# Substitutions in a minibinder against a glycosyl transferase family 1 protein

The target was a glycosyl transferase family 1 domain-containing protein.

Target sequence: MNERKGHHIAVAALAALLPRRPQARLAVVGDGEERANLERQARDLGIADKVHFAGAQPNAALLRWYSAADVLLLCSSREGWPNVLLESMACGTPTVATAIWGTPEVVRTPAVGRLVPERAGAPFADAIDDLLRGGIDRAAVRTYAEGFSWDKTSQDQLALFESLTVRA

Starting binder sequence: MALLLFKEPDENYYVKVKIDDKTIKAYAFGPKDDDDDDDYLWVFVPKSNEIIAVDKSDARWIKQ

The predicted pose of the binder on its target:
């Protein structure tokens, strides 16, 4: 099990959430060495019927998965720049992420997600439940993420123009 | 791997979905916003424990 990625925490979070939201479900999209361990964990917790393992998906299908979901979970213990959070938000989907180095720079407002300091199921479940109670303005989430991309594109264009002007 | 949470599907509606030569009952996740992908409906299929996207033309809504 990849302790750094913390996928097992996401499964534990679902188990802690289900008493409050008995029809909640977790989709595990992708494939890898951790899948068998996560399947075993879901069975041991008695929640296998609430966890769907979708397997590997092409990038276009993955974007549709982000758009279809209500929350993206990132339970890692270390992150540089967490592109996956911005990818989810660009699809309108808020995020619940471990409060670590890069994630506070991305999740700056409760309108787009929650930061969880403790890497455990119950704190993540509490954050998910709190996020869902507040209602989600997915257009605002998408606009927030587009702001990151728009600002970067504008800076890149300005830098290019300045480079060409100096040479001319 | 992406870890994606789905809240409860819309309790007021079921869909009948044509998959291969069978028609099955599924629970539709409601649209997440006004500009959802118009061609696809996301459903939970209890019989197979799956979350899948289906073509809207293969789905027929049933009100409970």
């Amino acid at each position: 099990m990849n302790e750094r990625k913390g996928h097992h925490i996401a499964v534990a979070a679902l188990a802690a959430l289900l008493p409050r939201r008995p029809q909640a479900r977790l989709a595990v999209v992708g494939d890898g060495e951790e899948r068998a361990n996560l399947e075993r964990q879901a069975r041991d917790l008695g929640i296998a019927d609430k966890v769907h393992f979708a397997g590997a998906q092409p990038n276009a299908a993955l974007l549709r998965w982000y758009s279809a979901a209500d929350v993206l979970l990132l339970c890692s213990s270390r992150e540089g720049w967490p592109n996956v959070l911005l990818e989810s938000m660009a699809c309108g989907t808020p995020t619940v992420a471990t409060a670590i180095w890069g994630t506070p720079e991305v999740v700056r407002t409760p309108a787009v997600g929650r930061l969880v300091p403790e890497r455990a199921g119950a704190p993540f479940a509490d954050a998910i439940d709190d996020l869902l109670r507040g209602g989600i303005d997915r257009a605002a989430v998408r606009t927030y993420a587009e702001g990151f991309s728009w600002d970067k594109t504008s800076q890149d264009q300005l830098a290019l123009f300045e480079s060409l002007t100096v040479r001319a | 791997m992406a870890l994606l949470l789905f809240k409860e599907p819309d309790e007021n509606y079921y869909v009948k979905v044509k998959i291969d030569d069978k028609t099955i009952k599924a629970y539709a996740f409601g649209p997440k916003d006004d500009d959802d992908d118009d061609d696809y409906l996301w459903v939970f299929v209890p019989k197979s424990n799956e979350i899948i996207a289906v073509d809207k033309s293969d789905a027929r809504w049933i009100k409970q």

All structures and outcomes below were predicted by a model rather than measured, and real binding may differ.

## Step 1: L5V/Y40E/F44L

In the starting design, the initial baseline, binder L5 in the first strand lay against target L17 and V71 and formed backbone hydrogen bonds with D70 and V71. In the binder's fourth strand, Y40 touched target R64 and F44 touched target R25.

Predicted affinity fell sharply, and the variant was discarded. It could not be placed reliably on the target, so no contacts were available to explain the loss.

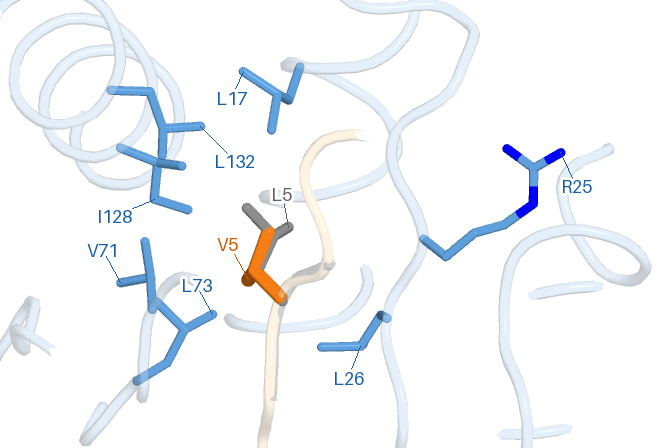
Binder L5V near target L17, V71 and I128, with the old side chain gray, the new one orange and target residues blue. Throughout, dashed lines are the polar contacts of just the one model drawn; the text goes by what most predictions agree on, which may be fewer bonds.

## Step 2: W42M

Binder W42, in the fourth strand, rested on the target helix bearing R64, W65 and A68.

The substitution was computed to be favorable and entered the baseline. M42 kept the same partners. Elsewhere, binder L5 reached target I128, E8 formed a salt bridge with target R21, and N49 hydrogen-bonded to target R25, while K32 lost its salt bridge to target D70. The slimmer, flexible methionine may have let the surrounding interface settle more comfortably.

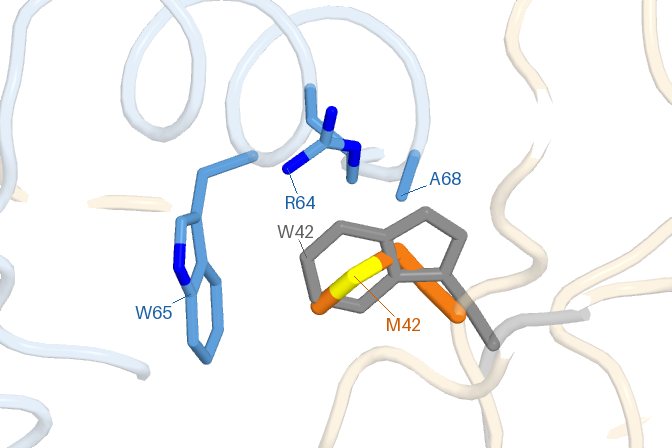
Binder W42M beside target R64, W65 and A68.

## Step 3: A2F/L5S/E8T

Binder A2, in the N-terminal loop, paired its backbone with target V29. Binder L5 contacted target L17, V71 and I128, and loop residue E8 met target R21 and Q23.

The modelled interaction became much weaker, and the baseline stood. In a different pose, F2 occupied the site around target H7, A10 and V28 formerly held by binder L3, and S5 paired with target R25. Adding a large hydrophobic group while removing another probably encouraged the strand to realign.

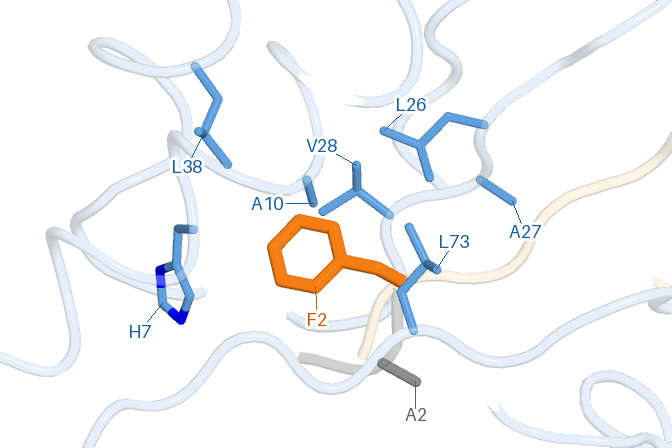
Binder A2F among target H7, A10, L26, V28 and L38.

## Step 4: K32L/D33E/D38Y

Binder loop residues K32 and D33 only grazed target A68 and R142, respectively, whereas D38 formed a salt bridge with target R64.

Predicted affinity fell, so none of these was kept. The new residues made no lasting contact, although binder D34 gained a salt bridge to target R142. Losing the charge pair with target R64 was a plausible cause, but was not tested alone.

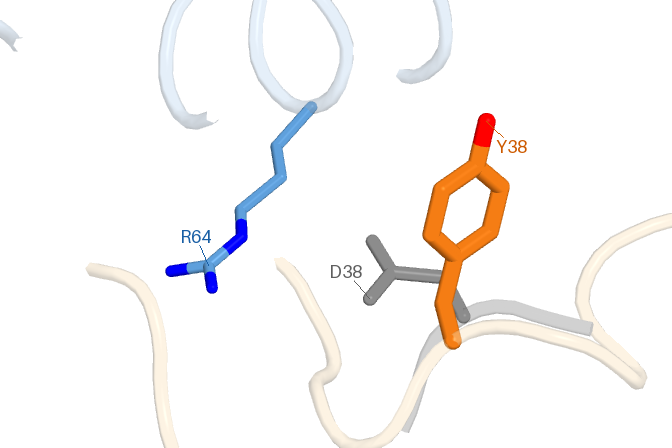
Binder D38Y with target R64.

## Step 5: E8A/F44Q/N49H

Binder E8 paired with the charge of target R21, and F44 leaned on target R25. Binder N49, in the fifth strand, hydrogen-bonded to that same R25 and to the backbone of target D49.

This set was computed to be strongly unfavorable and was dropped. A8 retained only target Q23, Q44 skimmed target R25 and D49, and H49 touched D49 without either hydrogen bond. A looser hold on the two target arginines probably contributed.

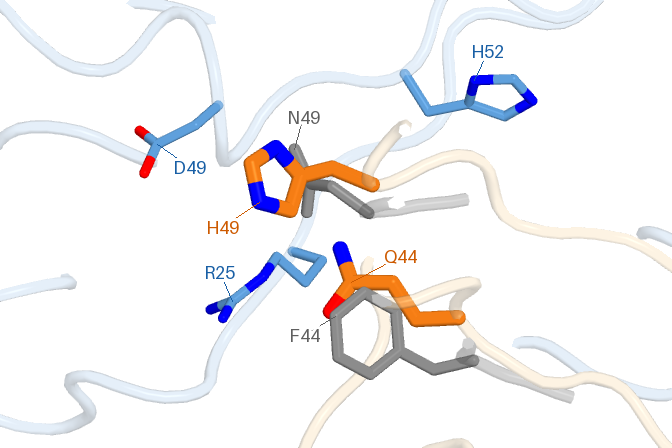
Binder N49H/F44Q near target R25, D49 and H52.

## Step 6: A2S/D38E/N49L

Binder A2 bonded through its backbone to target V29, D38 paired with target R64, and N49 bonded to target R25 and D49.

A large fall in predicted affinity left the baseline unchanged. S2 added a hydrogen bond to target Y66, but E38 touched target R64 without a salt bridge, and L49 made only a backbone hydrogen bond to target H52. Binder E8 also lost its salt bridge. These polar losses apparently outweighed the gains.

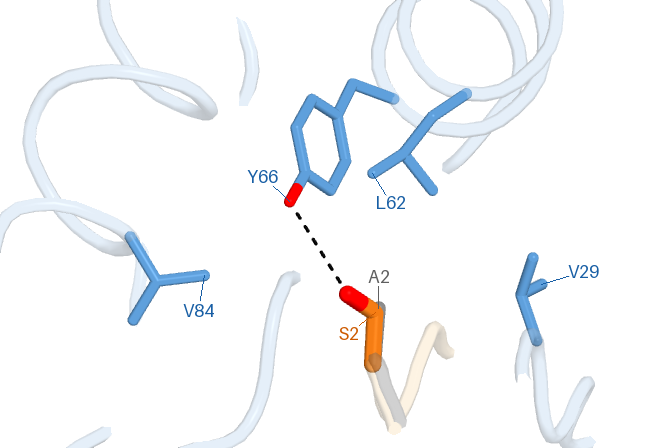
Binder A2S near target V29, L62 and Y66.

## Step 7: F6I/E8R/D37E

Binder F6, in the first strand, paired its backbone with target R25 and nestled among A27, W65, A68 and A69. Binder E8 engaged target R21, while D37 had no regular partner.

The modelled interaction weakened, and the variant was set aside. The strand slid by about one residue, bringing I6 to target D70 and L132 and binder M1 to target V29. R8 formed a salt bridge with target D70 but lay near the like-charged R138. Removing the aromatic ring, reversing the charge, or both may have promoted the slip.

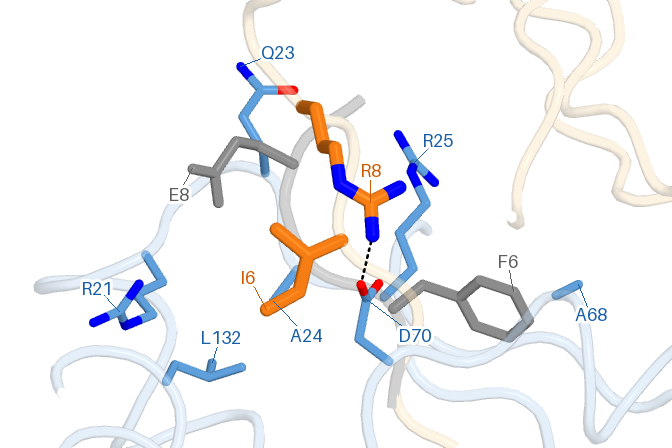
Binder F6I/E8R with target R21, Q23, D70 and L132.

## Step 8: K7E

Binder K7, just beyond the first strand, lay against target D70 and L132, with a backbone hydrogen bond to D70.

Predicted affinity was essentially unchanged, and the baseline kept lysine. E7 preserved the backbone bond and the L132 contact and formed a salt bridge with target R21, while binder E8 switched from R21 to target R25. This exchange of partners may explain why charge reversal was tolerated.

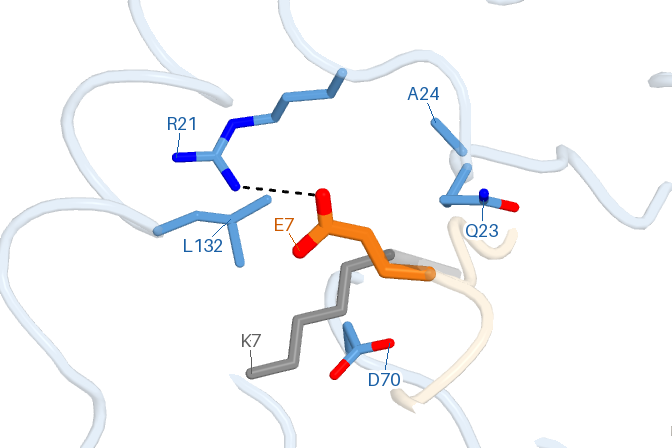
Binder K7E near target R21, D70 and L132.

## Step 9: L3V/F6H/D35L

Binder L3, in the first strand, fitted against target H7, A10, L26 and V28 and paired with the backbone of L73. Binder F6 occupied the patch around target A27 and W65, and D35 made no persistent contact.

The combination was computed to be unfavorable and was not retained. The strand slipped, taking V3 to target A27, A69 and L72 and H6 to target R21, A24, D70 and L132. L35 merely brushed target R142. Smaller or more polar side chains at positions 3 and 6 probably held the alignment less well.

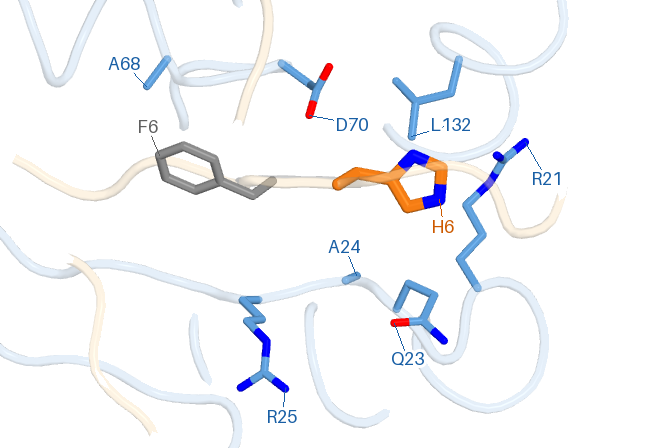
Binder F6H with target R21, A24, D70 and L132.

## Step 10: A2P/G30N/D33L

Binder A2 offered only its backbone pairing with target V29. In a binder loop, G30 had no stable partner and D33 scarcely reached target R142.

Predicted affinity rose, and all three substitutions joined W42M in the baseline. P2 kept the backbone pairing and set its ring against target V29, L62 and Y66. N30 hydrogen-bonded to target D70 and the backbone of A68 and A69, and touched R138. L33 made no consistent contact. The added nonpolar packing, the new hydrogen bonds, or both could account for the gain.

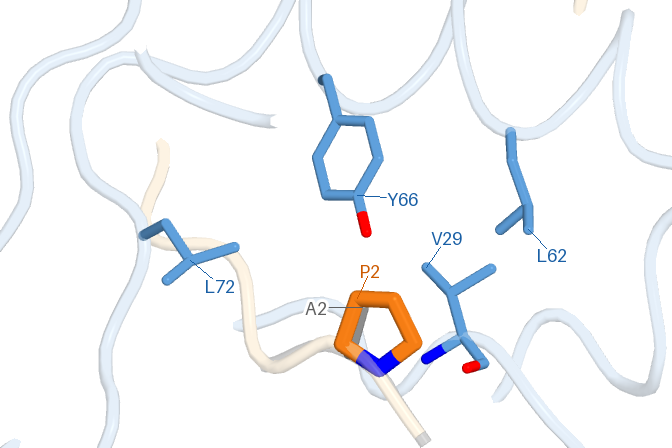
Binder A2P beside target V29, L62, Y66 and L72.

## Step 11: M1S/K7L/E8R

Binder M1 rested on target H7, V28 and G30, K7 on target D70 and L132, and E8 on target Q23.

The modelled interaction was weaker than that of the new baseline, which was retained. The strand moved opposite to the earlier slips: P2 took over the site of M1, leaving S1 almost free, and L7 paired with target R25. R8 formed a salt bridge with target D70 but approached the positive R21. Vacating the methionine site may have invited this shift.

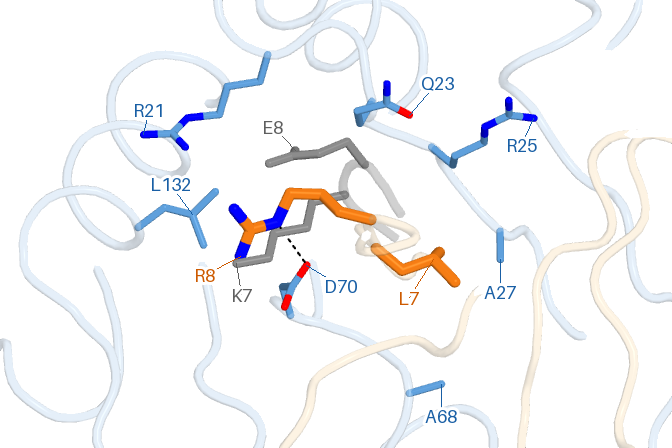
Binder K7L/E8R near target R21, R25 and D70, with the old binder laid onto the new pose.

## Step 12: F6I/Y14L/F29Q

Binder F6 contacted target A27, W65, A68 and A69, and loop residue F29 also touched target A68. Binder Y14, in the second strand, had no steady role at the interface.

Predicted affinity dropped steeply, and the variant was rejected. I6 kept its backbone pairing but lost target W65 and A68, while Q29 only grazed target A68 and D70. Poorer coverage of this target helix was a likely factor, though Y14L might also have disturbed the binder's fold.

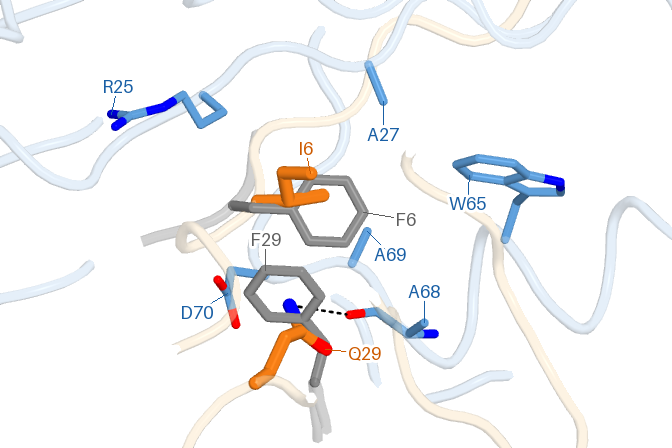
Binder F6I/F29Q with target A27, W65, A68 and A69.

## Step 13: M1S/L3A/F6I

Binder M1 and L3 shared the surface around target H7 and V28, and F6 lay among target A27, W65, A68 and A69.

These substitutions were computed to be unfavorable, leaving the baseline in place. S1 hydrogen-bonded to target H7, A3 kept only its backbone pairing with target L73, and I6 lost target A27 and A68. The strand stayed aligned, suggesting that backbone bonds could not make up for reduced side-chain packing.

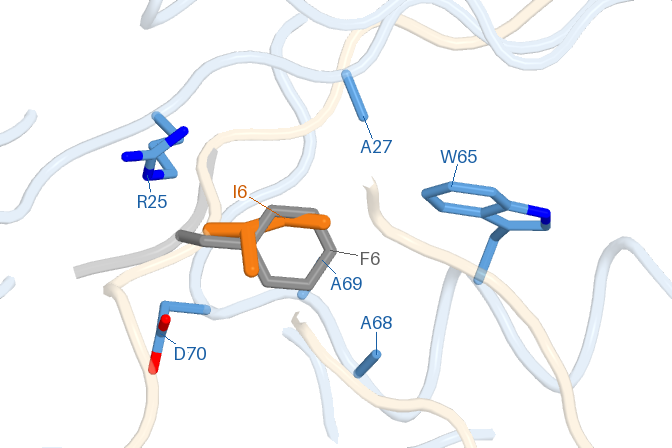
Binder F6I near target R25, A27, W65 and A69.

## Step 14: P2V/P9V/F44E

Binder P2 sat against target V29, L62 and Y66, loop residue P9 lightly touched target Q23, and F44 lay on target R25.

The modelled interaction weakened greatly, and nothing was carried forward. V2 kept its backbone bond, but its side chain reached only target Y66. V9 gained backbone pairing with target Q23. Despite its negative charge, E44 formed no salt bridge with target R25 and only brushed H52. Lost packing at binder positions 2 and 44 may have contributed.

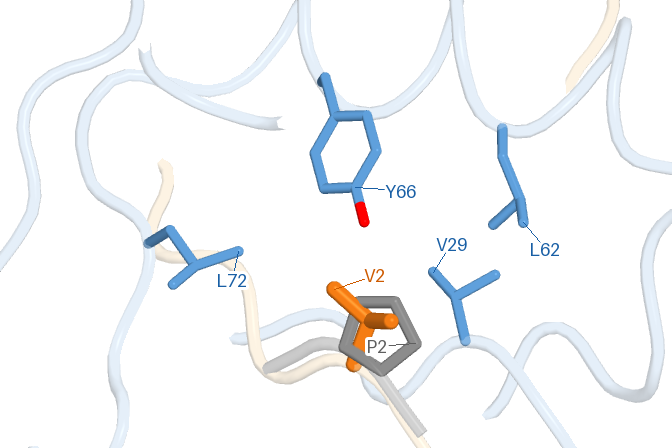
Binder P2V with target V29, L62 and Y66.

## Step 15: K7L

Binder K7 contacted target D70 and L132 and hydrogen-bonded to D70 through its backbone.

Predicted affinity fell by a wide margin, so lysine stayed. L7 preserved those contacts and added target A24, although binder P2 lost target L62 and L5 lost target I128. These modest changes did not readily explain so large an effect. Since glutamate had been tolerated, the position may prefer a polar side chain of either charge.

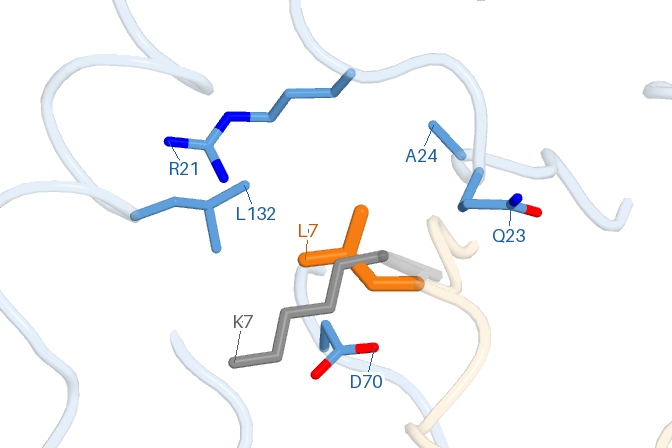
Binder K7L near target A24, D70 and L132.

## Step 16: L4D/E8K/N49A

Binder L4, in the first strand, paired its backbone with target A27 and tucked among W65, Y66, A69 and L72. Binder E8 touched target Q23, and N49 bonded to target R25 and D49.

The variant was computed to be highly unfavorable and was discarded. No reliable pose emerged. Placing a charged aspartate in a hydrophobic site was a plausible cause, but its effect could not be separated from the other two substitutions.

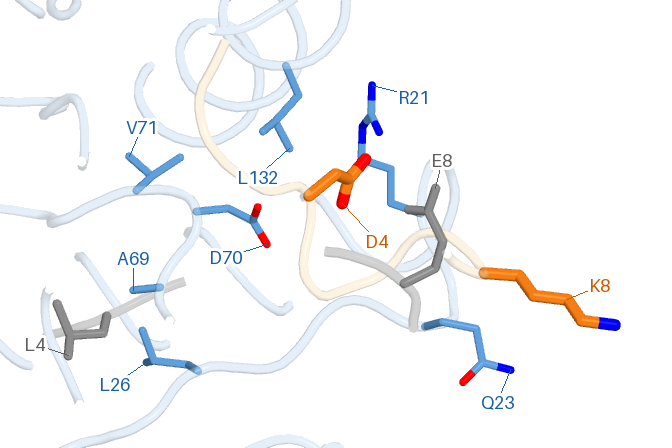
Binder L4D/E8K near target R21, Q23 and A69, with the variant laid onto the earlier design's pose.

## The best design and what the predictions favored

The best design carried A2P/G30N/D33L/W42M. Its predicted affinity was far higher than that of the starting design, and its interface was modelled with confidence.

Final binder sequence: MPLLLFKEPDENYYVKVKIDDKTIKAYAFNPKLDDDDDDYLMVFVPKSNEIIAVDKSDARWIKQ

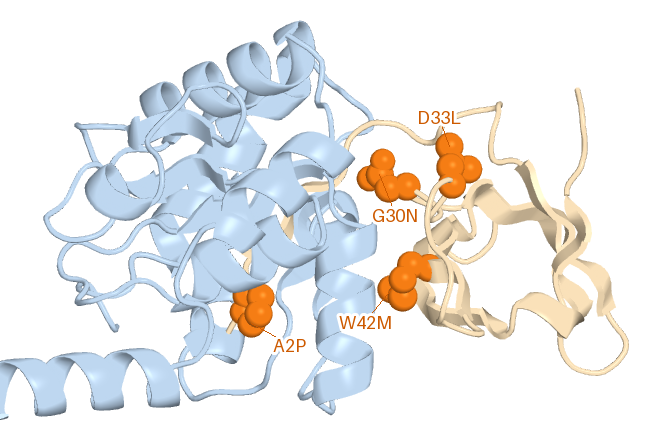
The final complex, with the target pale blue, the binder pale orange and side chains that differ from the start as orange spheres.

The predictions favored an extended N-terminal segment whose backbone, at binder positions 2 to 6, paired with target R25, A27 and V29 on one side and D70, V71 and L73 on the other. Sizeable hydrophobic side chains at binder M1, L3, L4 and L5 and an aromatic ring at F6 appeared to hold this alignment. Variants with smaller or more polar residues there all had lower predicted affinity, though each carried several substitutions. Position 7 accepted lysine or glutamate, but leucine was disfavored.

Around this segment, the models preferred methionine to tryptophan at binder position 42, the only gain traced to a single substitution. Proline at position 2, against target L62 and Y66, and asparagine at position 30, bonding to target A68 through D70, were favored as part of a set with D33L. Combined substitutions also argued for keeping binder D38 opposite target R64, the aromatic F29 on target A68, and the aromatic F44 and hydrogen-bonding N49 at target R25. Overall, the predictions weighed against putting charge into the hydrophobic strand, trading its packing for polar contacts, or letting it slide out of register.